# Designing a minibinder against a MerR regulator

A helical protein surface that mixes nonpolar and charged side chains poses a chemical problem: a binder must cover the greasy parts without stranding charges away from water. The target here was a DNA-binding MerR transcriptional regulator from Actinomycetes, and the binder was a 70-residue miniprotein.

Target: MEWTIQELAARAGITSRTLRHYDRFGLLAPSRVGANGYRFYDPAAVARLQRILLMRRLGMGLPAIAEVLADEVNALDGLRAHIAALEEERDRIERQLRSVRHTLEALQAGAKPRMDVMLAGFNRVAGRRVTFAFRAATARNRRISS

Starting binder: SPSSSEQERLEREARKIIAMIKFINGILRILESSESASSDEEIKKDIKKLKKKLKKLYKEFREIVDEILQ

Folding the sequences together gives this model.
């Protein structure tokens, strides 16, 4: 069950030129190419295109779509991603412990702890909230929020 | 497949994530273009944190897209 580039383009409401562009960009390749250069797309390729078109409609640019889809996981990449998530959690816990120890030591000595260390320990979302990093960047460069 | 109103909710959430992605990329371009970026350990640390956040946002965005297409 394969569609030609013309059949897929018509069904998706896009041009064959767009599909060739996605191929050149490395975003979506045909499932096979015939001897005379005809491009064919199987159901998996069609599903990938559907995801690309939704991401485009939502306002994501092609380079960012490529980054999102590069994290798409086969079994091994799924295990690698899970390992990376566990390592990140371990690093977050280690930072929290350092921050709590720093805050304890500073309070016992009557000193004011460093803001970046204190925020990392008391705000579990410091890595998800880039508020501290945004402030540092804003002081040097651009504003973070509009 | 989600209902029409649930899809609208998911799309609004996806657009918020896209806005955050674009904002963080803008900051990264500024930080990485600085001559201090290669020599300042706090700037290097901030860049690494932002890249980790960006990867998480890409994952969240992909999950929303997959939910819409379910």
């Amino acid at each position: 069950m394969e569609w030609t580039i013309q059949e897929l383009a018509a069904r998706a409401g896009i041009t064959s030129r767009t599909l060739r562009h996605y191929d050149r960009f490395g975003l979506l390749a045909p499932s096979r190419v015939g001897a005379n250069g005809y491009r064919f797309y199987d159901p998996a390729a069609v599903a990938r295109l559907q995801r690309i078109l939704l991401m485009r409609r939502l306002g994501m640019g092609l380079p960012a779509i490529a980054e999102v889809l590069a994290d798409e996981v086969n079994a091994l990449d799924g295990l690698r991603a899970h390992i990376a998530a566990l390592e990140e959690e371990r690093d977050r816990i280690e930072r929290q412990l350092r921050s709590v120890r720093h805050t304890l030591e500073a309070l016992q000595a009557g000193a004011k702890p460093r803001m970046d260390v204190m925020l990392a320990g008391f705000n579990r979302v410091a890595g998800r909230r880039v508020t501290f990093a945004f402030r540092a960047a804003t002081a040097r460069n651009r504003r973070i929020s509009s | 497949s989600p209902s029409s109103s649930e899809q609208e909710r998911l799309e609004r959430e996806a657009r918020k994530i896209i806005a955050m992605i674009k904002f963080i990329n803008g900051i990264l371009r500024i930080l990485e273009s600085s001559e201090s970026a290669s020599s300042d350990e706090e700037i290097k640390k901030d860049i690494k944190k932002l890249k980790k956040k960006l990867k998480k946002l890409y994952k969240e965005f992909r999950e929303i897209v997959d939910e819409i297409l379910q």

All structures and binding changes below were computed, and none was measured. Each design was made from, and compared with, the best one so far, called the template. The starting binder had no confidently predicted position on the target.

## 1. Tryptophan in place of Arg15

Arg15, in the binder's first helix, had no contacts that could be assigned. With tryptophan there, the predicted consequence for complex formation was a loss. This design also lacked a reliable pose, so the cause was unclear.

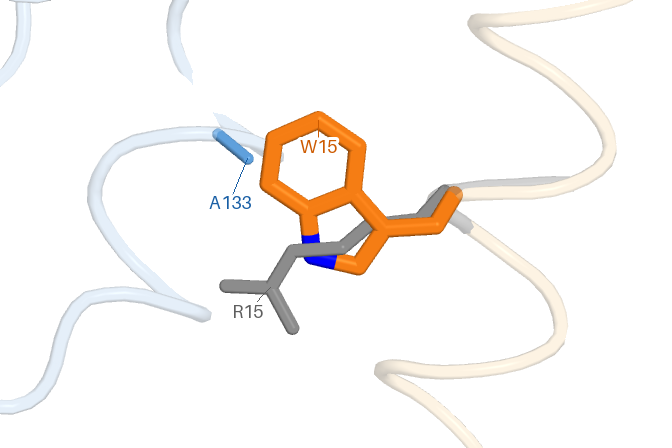
Tryptophan in place of binder Arg15 near target Ala133, with the old binder overlaid and, as in all close-ups, the old side chain gray, the new one orange and target residues blue. The close-ups each come from a single predicted structure, whose polar contacts are dashed; only those that persist from model to model count as bonds in the text.

## 2. Leucine in place of Phe23, glutamate in place of Lys53

Phe23 lay in the first helix and Lys53 in the second, neither with a known partner. The sequence containing both substitutions was predicted to bind about as tightly as the template. Neither new side chain touched the target consistently, and the pair was dropped.

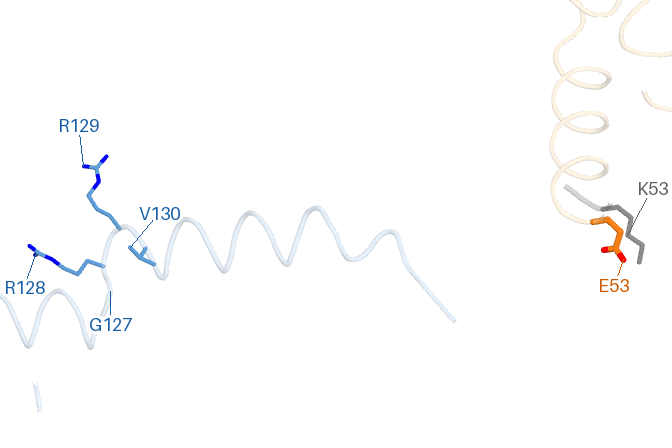
Glutamate in place of binder Lys53, with target Gly127, Arg128, Arg129 and Val130.

## 3. Arginine in place of Lys52

Lys52, in the second helix, likewise had no defined partner. Modelled binding held steady with arginine. The exchange preserved the positive charge and left the binder's placement uncertain.

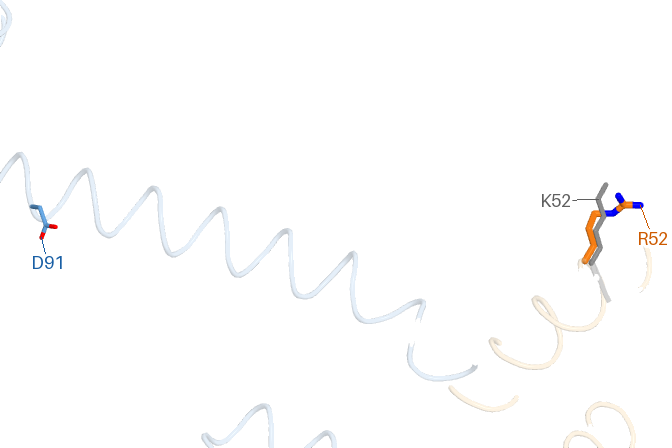
Arginine in place of binder Lys52, with target Asp91.

## 4. Aspartate in place of Lys56

Lys56 sat a turn further along, also without assignable contacts. Reversing its charge neither helped nor hurt predicted binding, and no dependable pose emerged.

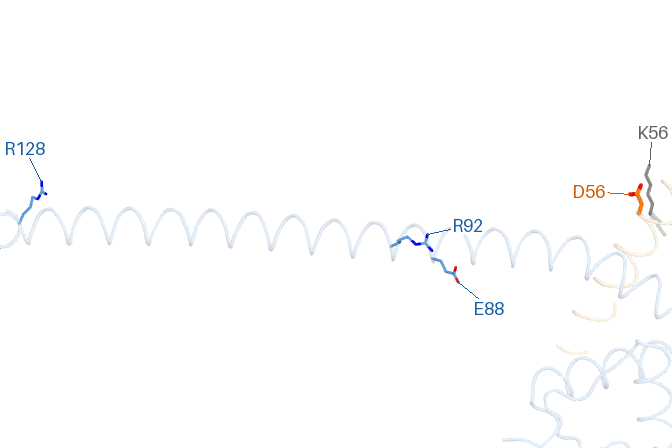
Aspartate in place of binder Lys56, with target Glu88, Arg92 and Arg128.

## 5. Arginine in place of Lys56

This substitution kept the same lysine's positive charge. It made no real difference to predicted complex formation, and the pose stayed unresolved. Charge at position 56 apparently mattered little in this template.

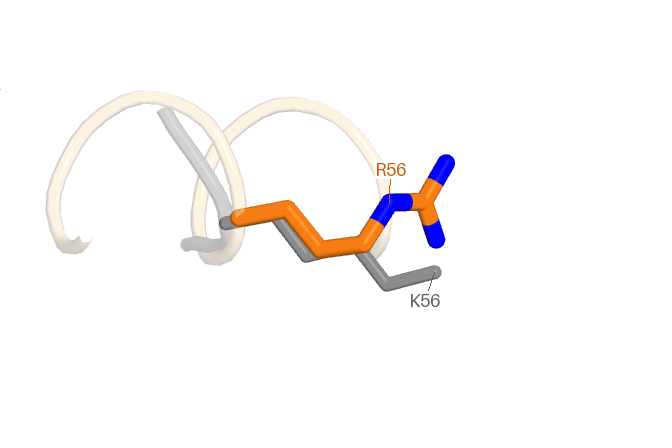
Arginine in place of binder Lys56, with the old binder overlaid and no target residue close enough to draw.

## 6. Isoleucine in place of Lys55, leucine in place of Phe61

Both residues belonged to the second helix of the still unplaced binder. The sequence containing the two substitutions was predicted to bind more tightly, and it became the template.

The binder now had a defined pose, with Leu61 against target Met60 and Ile55 making no regular contact. Leucine may have fitted the flexible, nonpolar methionine better than a rigid ring did, but the two substitutions were never separated, so neither could take the credit.

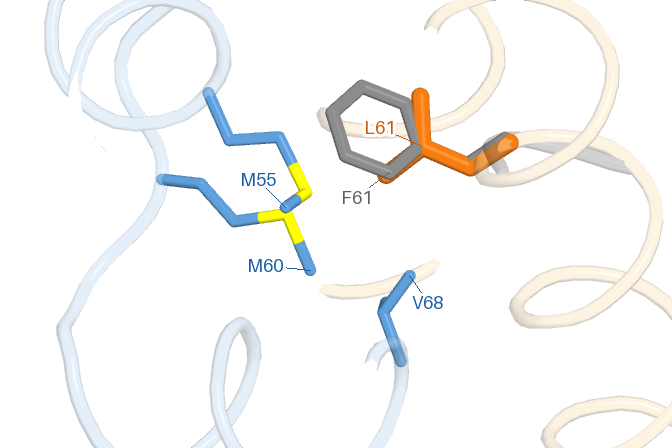
Leucine in place of binder Phe61, with target Met55, Met60 and Val68 and the old binder overlaid.

## 7. Alanine in place of Arg15

In the new template, Arg15 rested against target Leu58, close to the like charge of target Arg57. Predicted binding deteriorated with alanine, and the pose became uncertain again. Arginine's long hydrocarbon stem may have been worth more than the repulsion cost. Since tryptophan had also fared worse, though in the starting binder, bulk alone seemed no substitute.

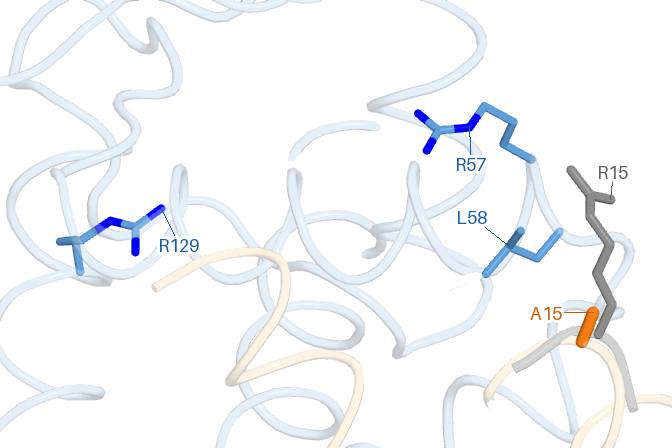
Alanine in place of binder Arg15, with target Arg57, Leu58 and Arg129.

## 8. Alanine in place of Ile21

Ile21, in the first helix, lay against target Met60. Shortening it to alanine hurt predicted binding severely, and the binder could no longer be placed reliably. A methyl group probably left too little nonpolar surface to cover the methionine.

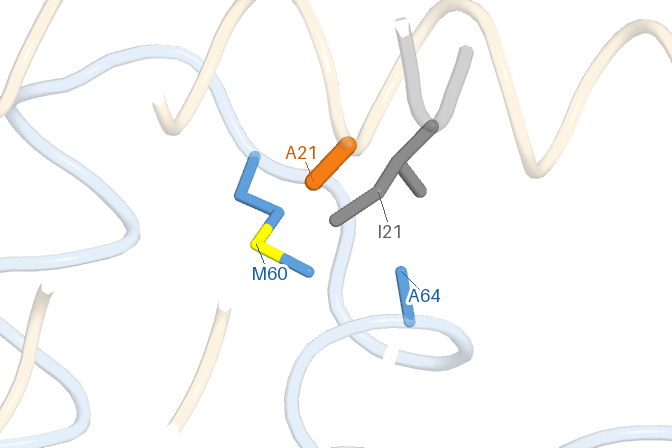
Alanine in place of binder Ile21, with target Met60 and Ala64 and the variant laid onto the earlier pose.

## 9. Leucine in place of Ile68

Near the end of the second helix, Ile68 touched target Leu54. The predicted consequence of leucine was a loss in complex formation. The new residue still reached Leu54, but the pose shifted. These side chains are isomers, so the position of the branch may have mattered to the fit.

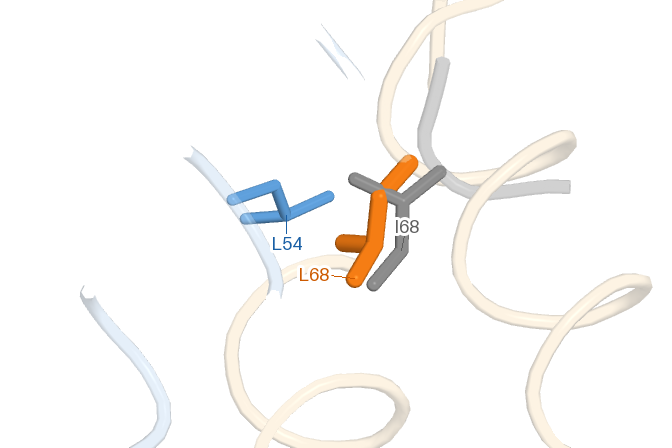
Leucine in place of binder Ile68, with target Leu54.

## 10. Arginine in place of Asn25

Asn25, in the first helix, had no lasting contact with the target. The sequence containing arginine was predicted to bind far more tightly and became the template.

Arg25 lay against target Ala64 and formed a salt bridge with target Glu67. The binder also moved, bringing its Leu61 onto target Val68 and letting its Arg62 hydrogen-bond to that valine's backbone. Arginine probably supplied the reach and positive charge that asparagine lacked.

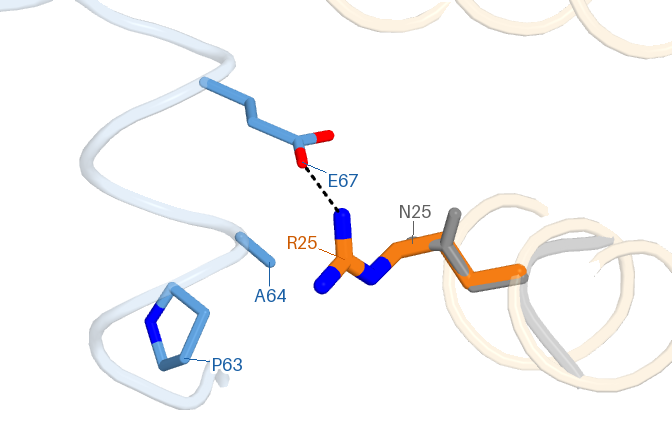
Arginine in place of binder Asn25, with target Pro63, Ala64 and Glu67 and the old binder overlaid.

## 11. Phenylalanine in place of both Tyr58 and Leu69

In the second helix, Tyr58 hydrogen-bonded to target Glu67 and packed against it and Val68, while Leu69 touched target Gln50, Arg51 and Leu54. Modelled binding deteriorated with the two phenylalanines.

Both rings kept those packing partners, but the pose shifted and the hydrogen bond disappeared with tyrosine's hydroxyl. That loss, extra bulk at position 69, or both could have been responsible.

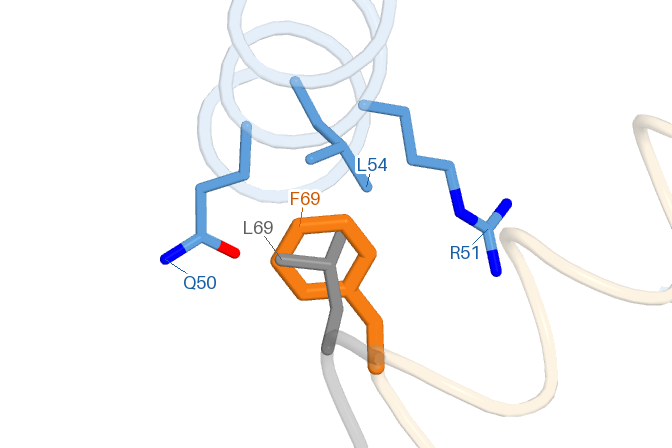
Phenylalanine in place of binder Leu69, with target Gln50, Arg51 and Leu54.

## 12. Serine in place of Asp40

Asp40 sat in the loop between the binder's helices, without a regular target partner. Serine neither helped nor hurt predicted binding and was not kept. Although the pose shifted, this position stayed out of the interface.

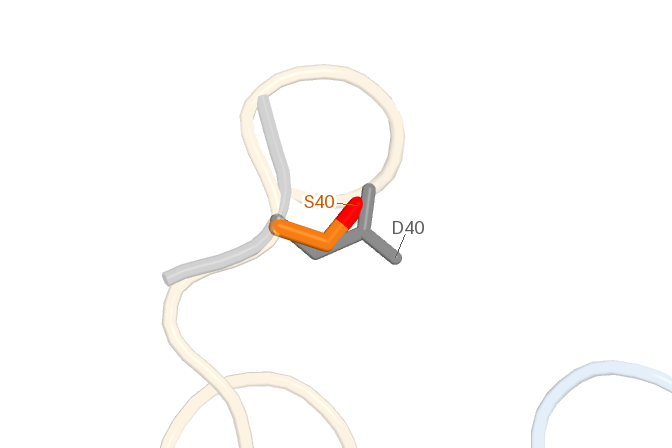
Serine in place of binder Asp40, with the old binder overlaid and no target residue close enough to draw.

## 13. Isoleucine in place of Lys22

From the first helix, Lys22 hydrogen-bonded to the backbone of Gly59 in a target loop. With isoleucine, the predicted effect on complex formation was a loss. The new side chain only grazed Gly59. An exposed backbone carbonyl is well served by a donor, which probably explained lysine's advantage.

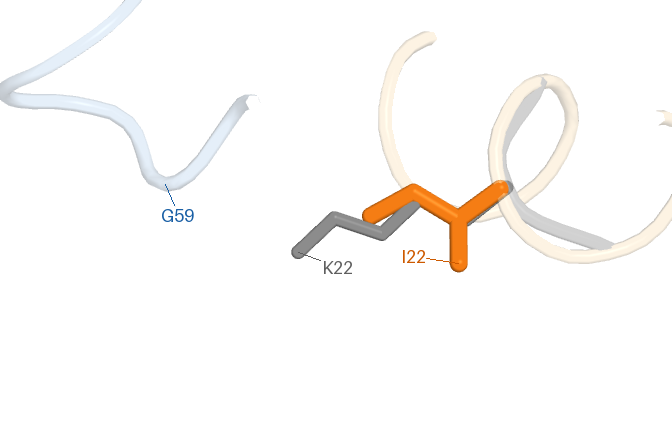
Isoleucine in place of binder Lys22, with target Gly59 and the old binder overlaid.

## 14. Leucine in place of Arg62

Arg62, in the second helix, formed salt bridges with target Asp71 and Glu72, packed against Val68 and Glu72, and hydrogen-bonded to the Val68 backbone. The sequence containing leucine was predicted to bind more tightly and became the template.

Leu62 kept only the packing on Val68, and as the pose shifted, binder Leu61 lost touch with that valine. Exposed salt bridges often yield little because water competes for both charges, so a compact nonpolar contact may have been worth more.

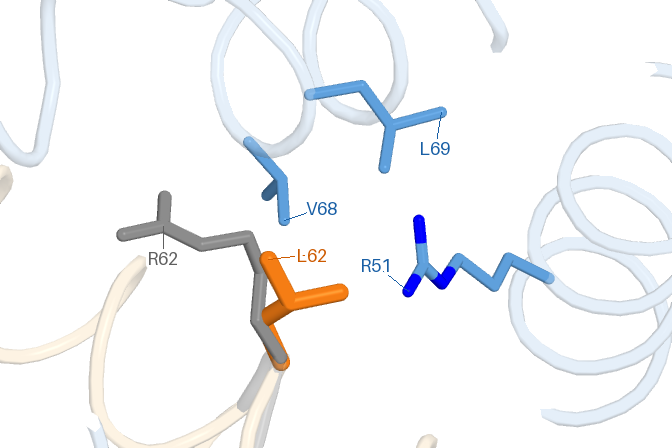
Leucine in place of binder Arg62, with target Arg51, Val68 and Leu69 and the old binder overlaid.

## 15. Lysine in place of Ile27

Ile27, in the first helix, made no consistent target contact. Predicted binding improved with lysine, and the substitution was carried forward. Lys27 found no steady partner either, so the contacts did not explain the gain.

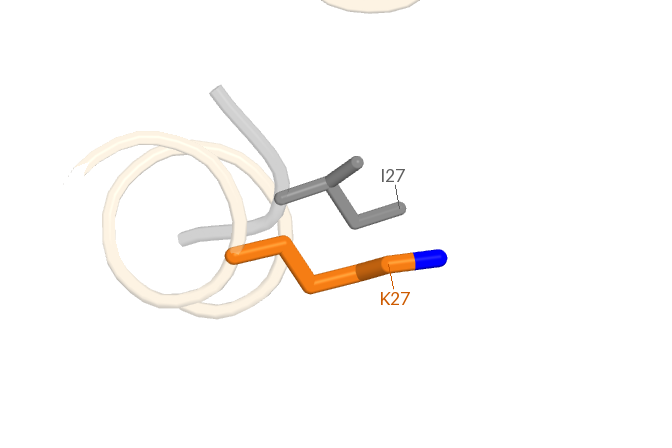
Lysine in place of binder Ile27, with no target residue close enough to draw.

## 16. Glutamate in place of Lys53

This substitution returned, now alone, at a lysine with no regular target partner. It neither helped nor hurt modelled binding and was set aside. Glutamate also stayed clear of the target, suggesting that either charge was tolerated.

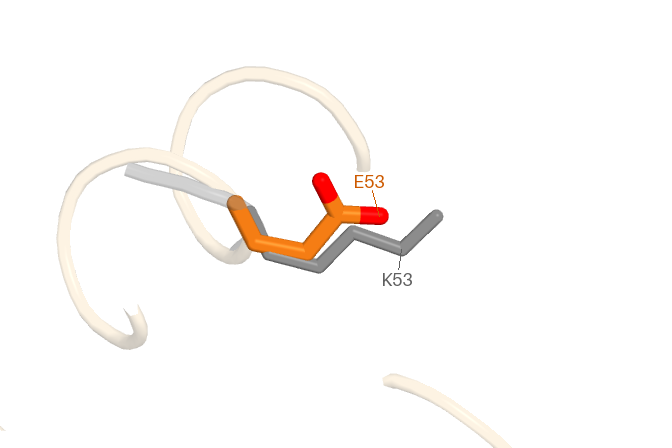
Glutamate in place of binder Lys53, with no target residue close enough to draw.

## 17. Glutamate in place of Leu62

In the current template, Leu62 packed against target Arg51 and Val68. The predicted consequence of glutamate was a loss in complex formation. Glu62 still touched Val68 but neither packed against Arg51 nor formed a salt bridge with it. Leucine had now outperformed both charges, suggesting that this spot suited a nonpolar side chain.

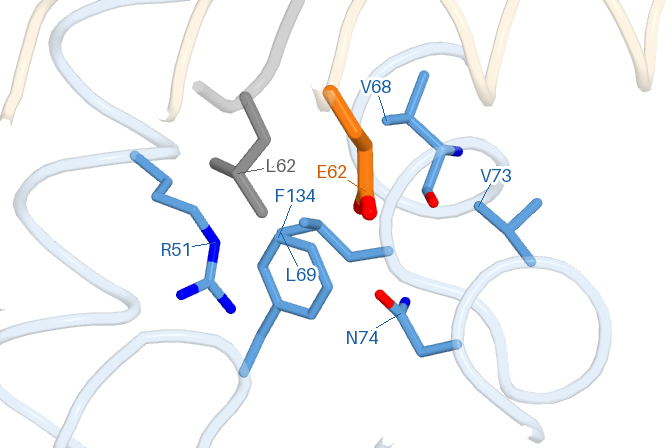
Glutamate in place of binder Leu62, with target residues including Arg51, Val68 and Leu69.

## 18. Valine in place of Tyr58, phenylalanine in place of Val65

Tyr58 still engaged target Glu67 and Val68, while Val65, also in the second helix, touched target Arg51 and Leu54. The sequence containing both substitutions was predicted to bind far more loosely.

The pose shifted, with Val58 meeting target Asp71 and Phe65 meeting target Leu54, Met55 and Leu58. Binder Arg25 gained a salt bridge to Asp71, and binder Ile55 and Leu62 reached Ala75 and Glu72, respectively. However, Arg25 left Ala64, binder Lys22 lost its bond to Gly59, and binder Arg15 drew away from Arg57. Redistributing bulk along the helix may have forced a poorer fit, though neither substitution was tested alone.

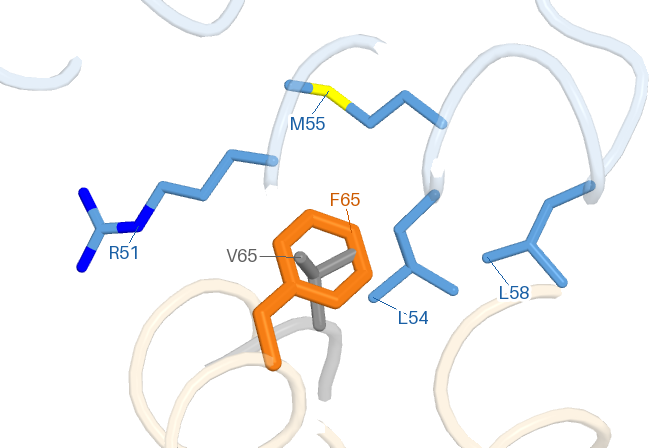
Phenylalanine in place of binder Val65, with target Arg51, Leu54, Met55 and Leu58.

## 19. Glutamate in place of Ile18

Ile18, in the first helix, packed against target Leu58 and Met60. Predicted binding deteriorated sharply with glutamate.

Glu18 retained only Met60. Binder Ala14 took over from binder Glu11 against Leu58, Lys22 lost its hydrogen bond to target Gly59, and Arg15 moved away from target Arg57. Placing a carboxylate on a nonpolar patch probably cost too much in lost hydration.

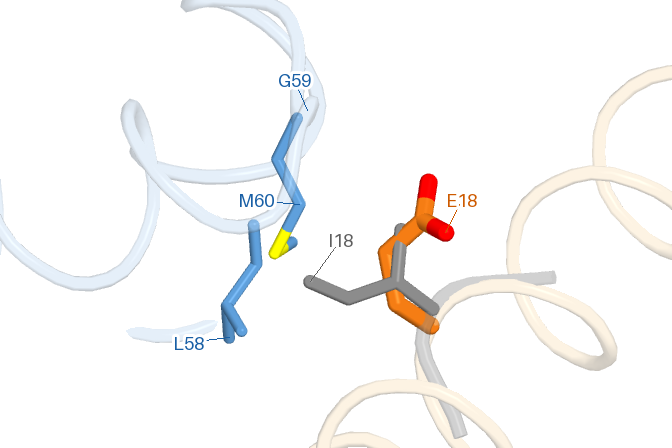
Glutamate in place of binder Ile18, with target Leu58, Gly59 and Met60.

## What the target wants

The best binder was design 15, which carried Arg25, Lys27, Ile55, Leu61 and Leu62. It had a confidently modelled interface and was predicted to bind far better than the start.

Final binder: SPSSSEQERLEREARKIIAMIKFIRGKLRILESSESASSDEEIKKDIKKLKKKLIKLYKELLEIVDEILQ

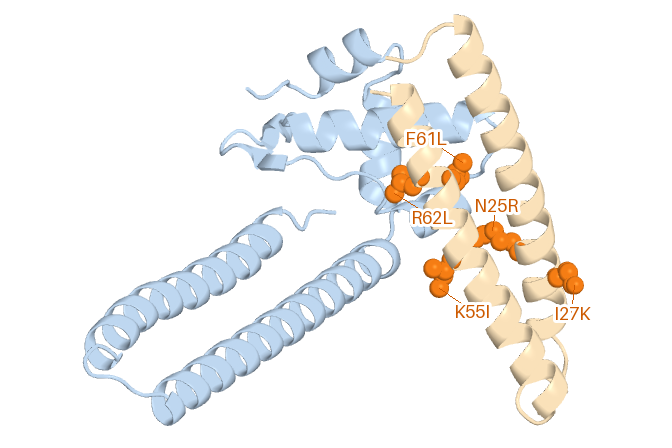
The final complex, with the target pale blue, the binder pale orange and side chains that differ from the start as orange spheres.

The predictions favored a nonpolar center built from both binder helices. Ile18 covered target Leu58 and Met60, Leu61 met Met55 and Met60, and Leu62 met Arg51 and Val68. Val65, Ile68 and Leu69 gathered around target Leu54. Ile21 also mattered in an earlier template, where it touched Met60.

Around that center, the predictions favored long side chains with polar tips: Arg25 for target Glu67, Lys22 for the Gly59 backbone and Arg15 along Leu58. Binder Tyr58 also bonded to Glu67, though its role was never isolated. Binder Glu11 and Asp66 paired with target Arg57 and Arg51, respectively, but went untested. Lys27 was favored without an evident contact.

The predictions argued against glutamate at binder position 18, either charge at 62, alanine at 15 or 21, isoleucine at 22 and leucine at 68. Both paired substitutions that removed Tyr58 and added a ring further along the helix also fared worse. Overall, they favored well-fitted aliphatic side chains over the target's greasy patch, with charges kept to its rim.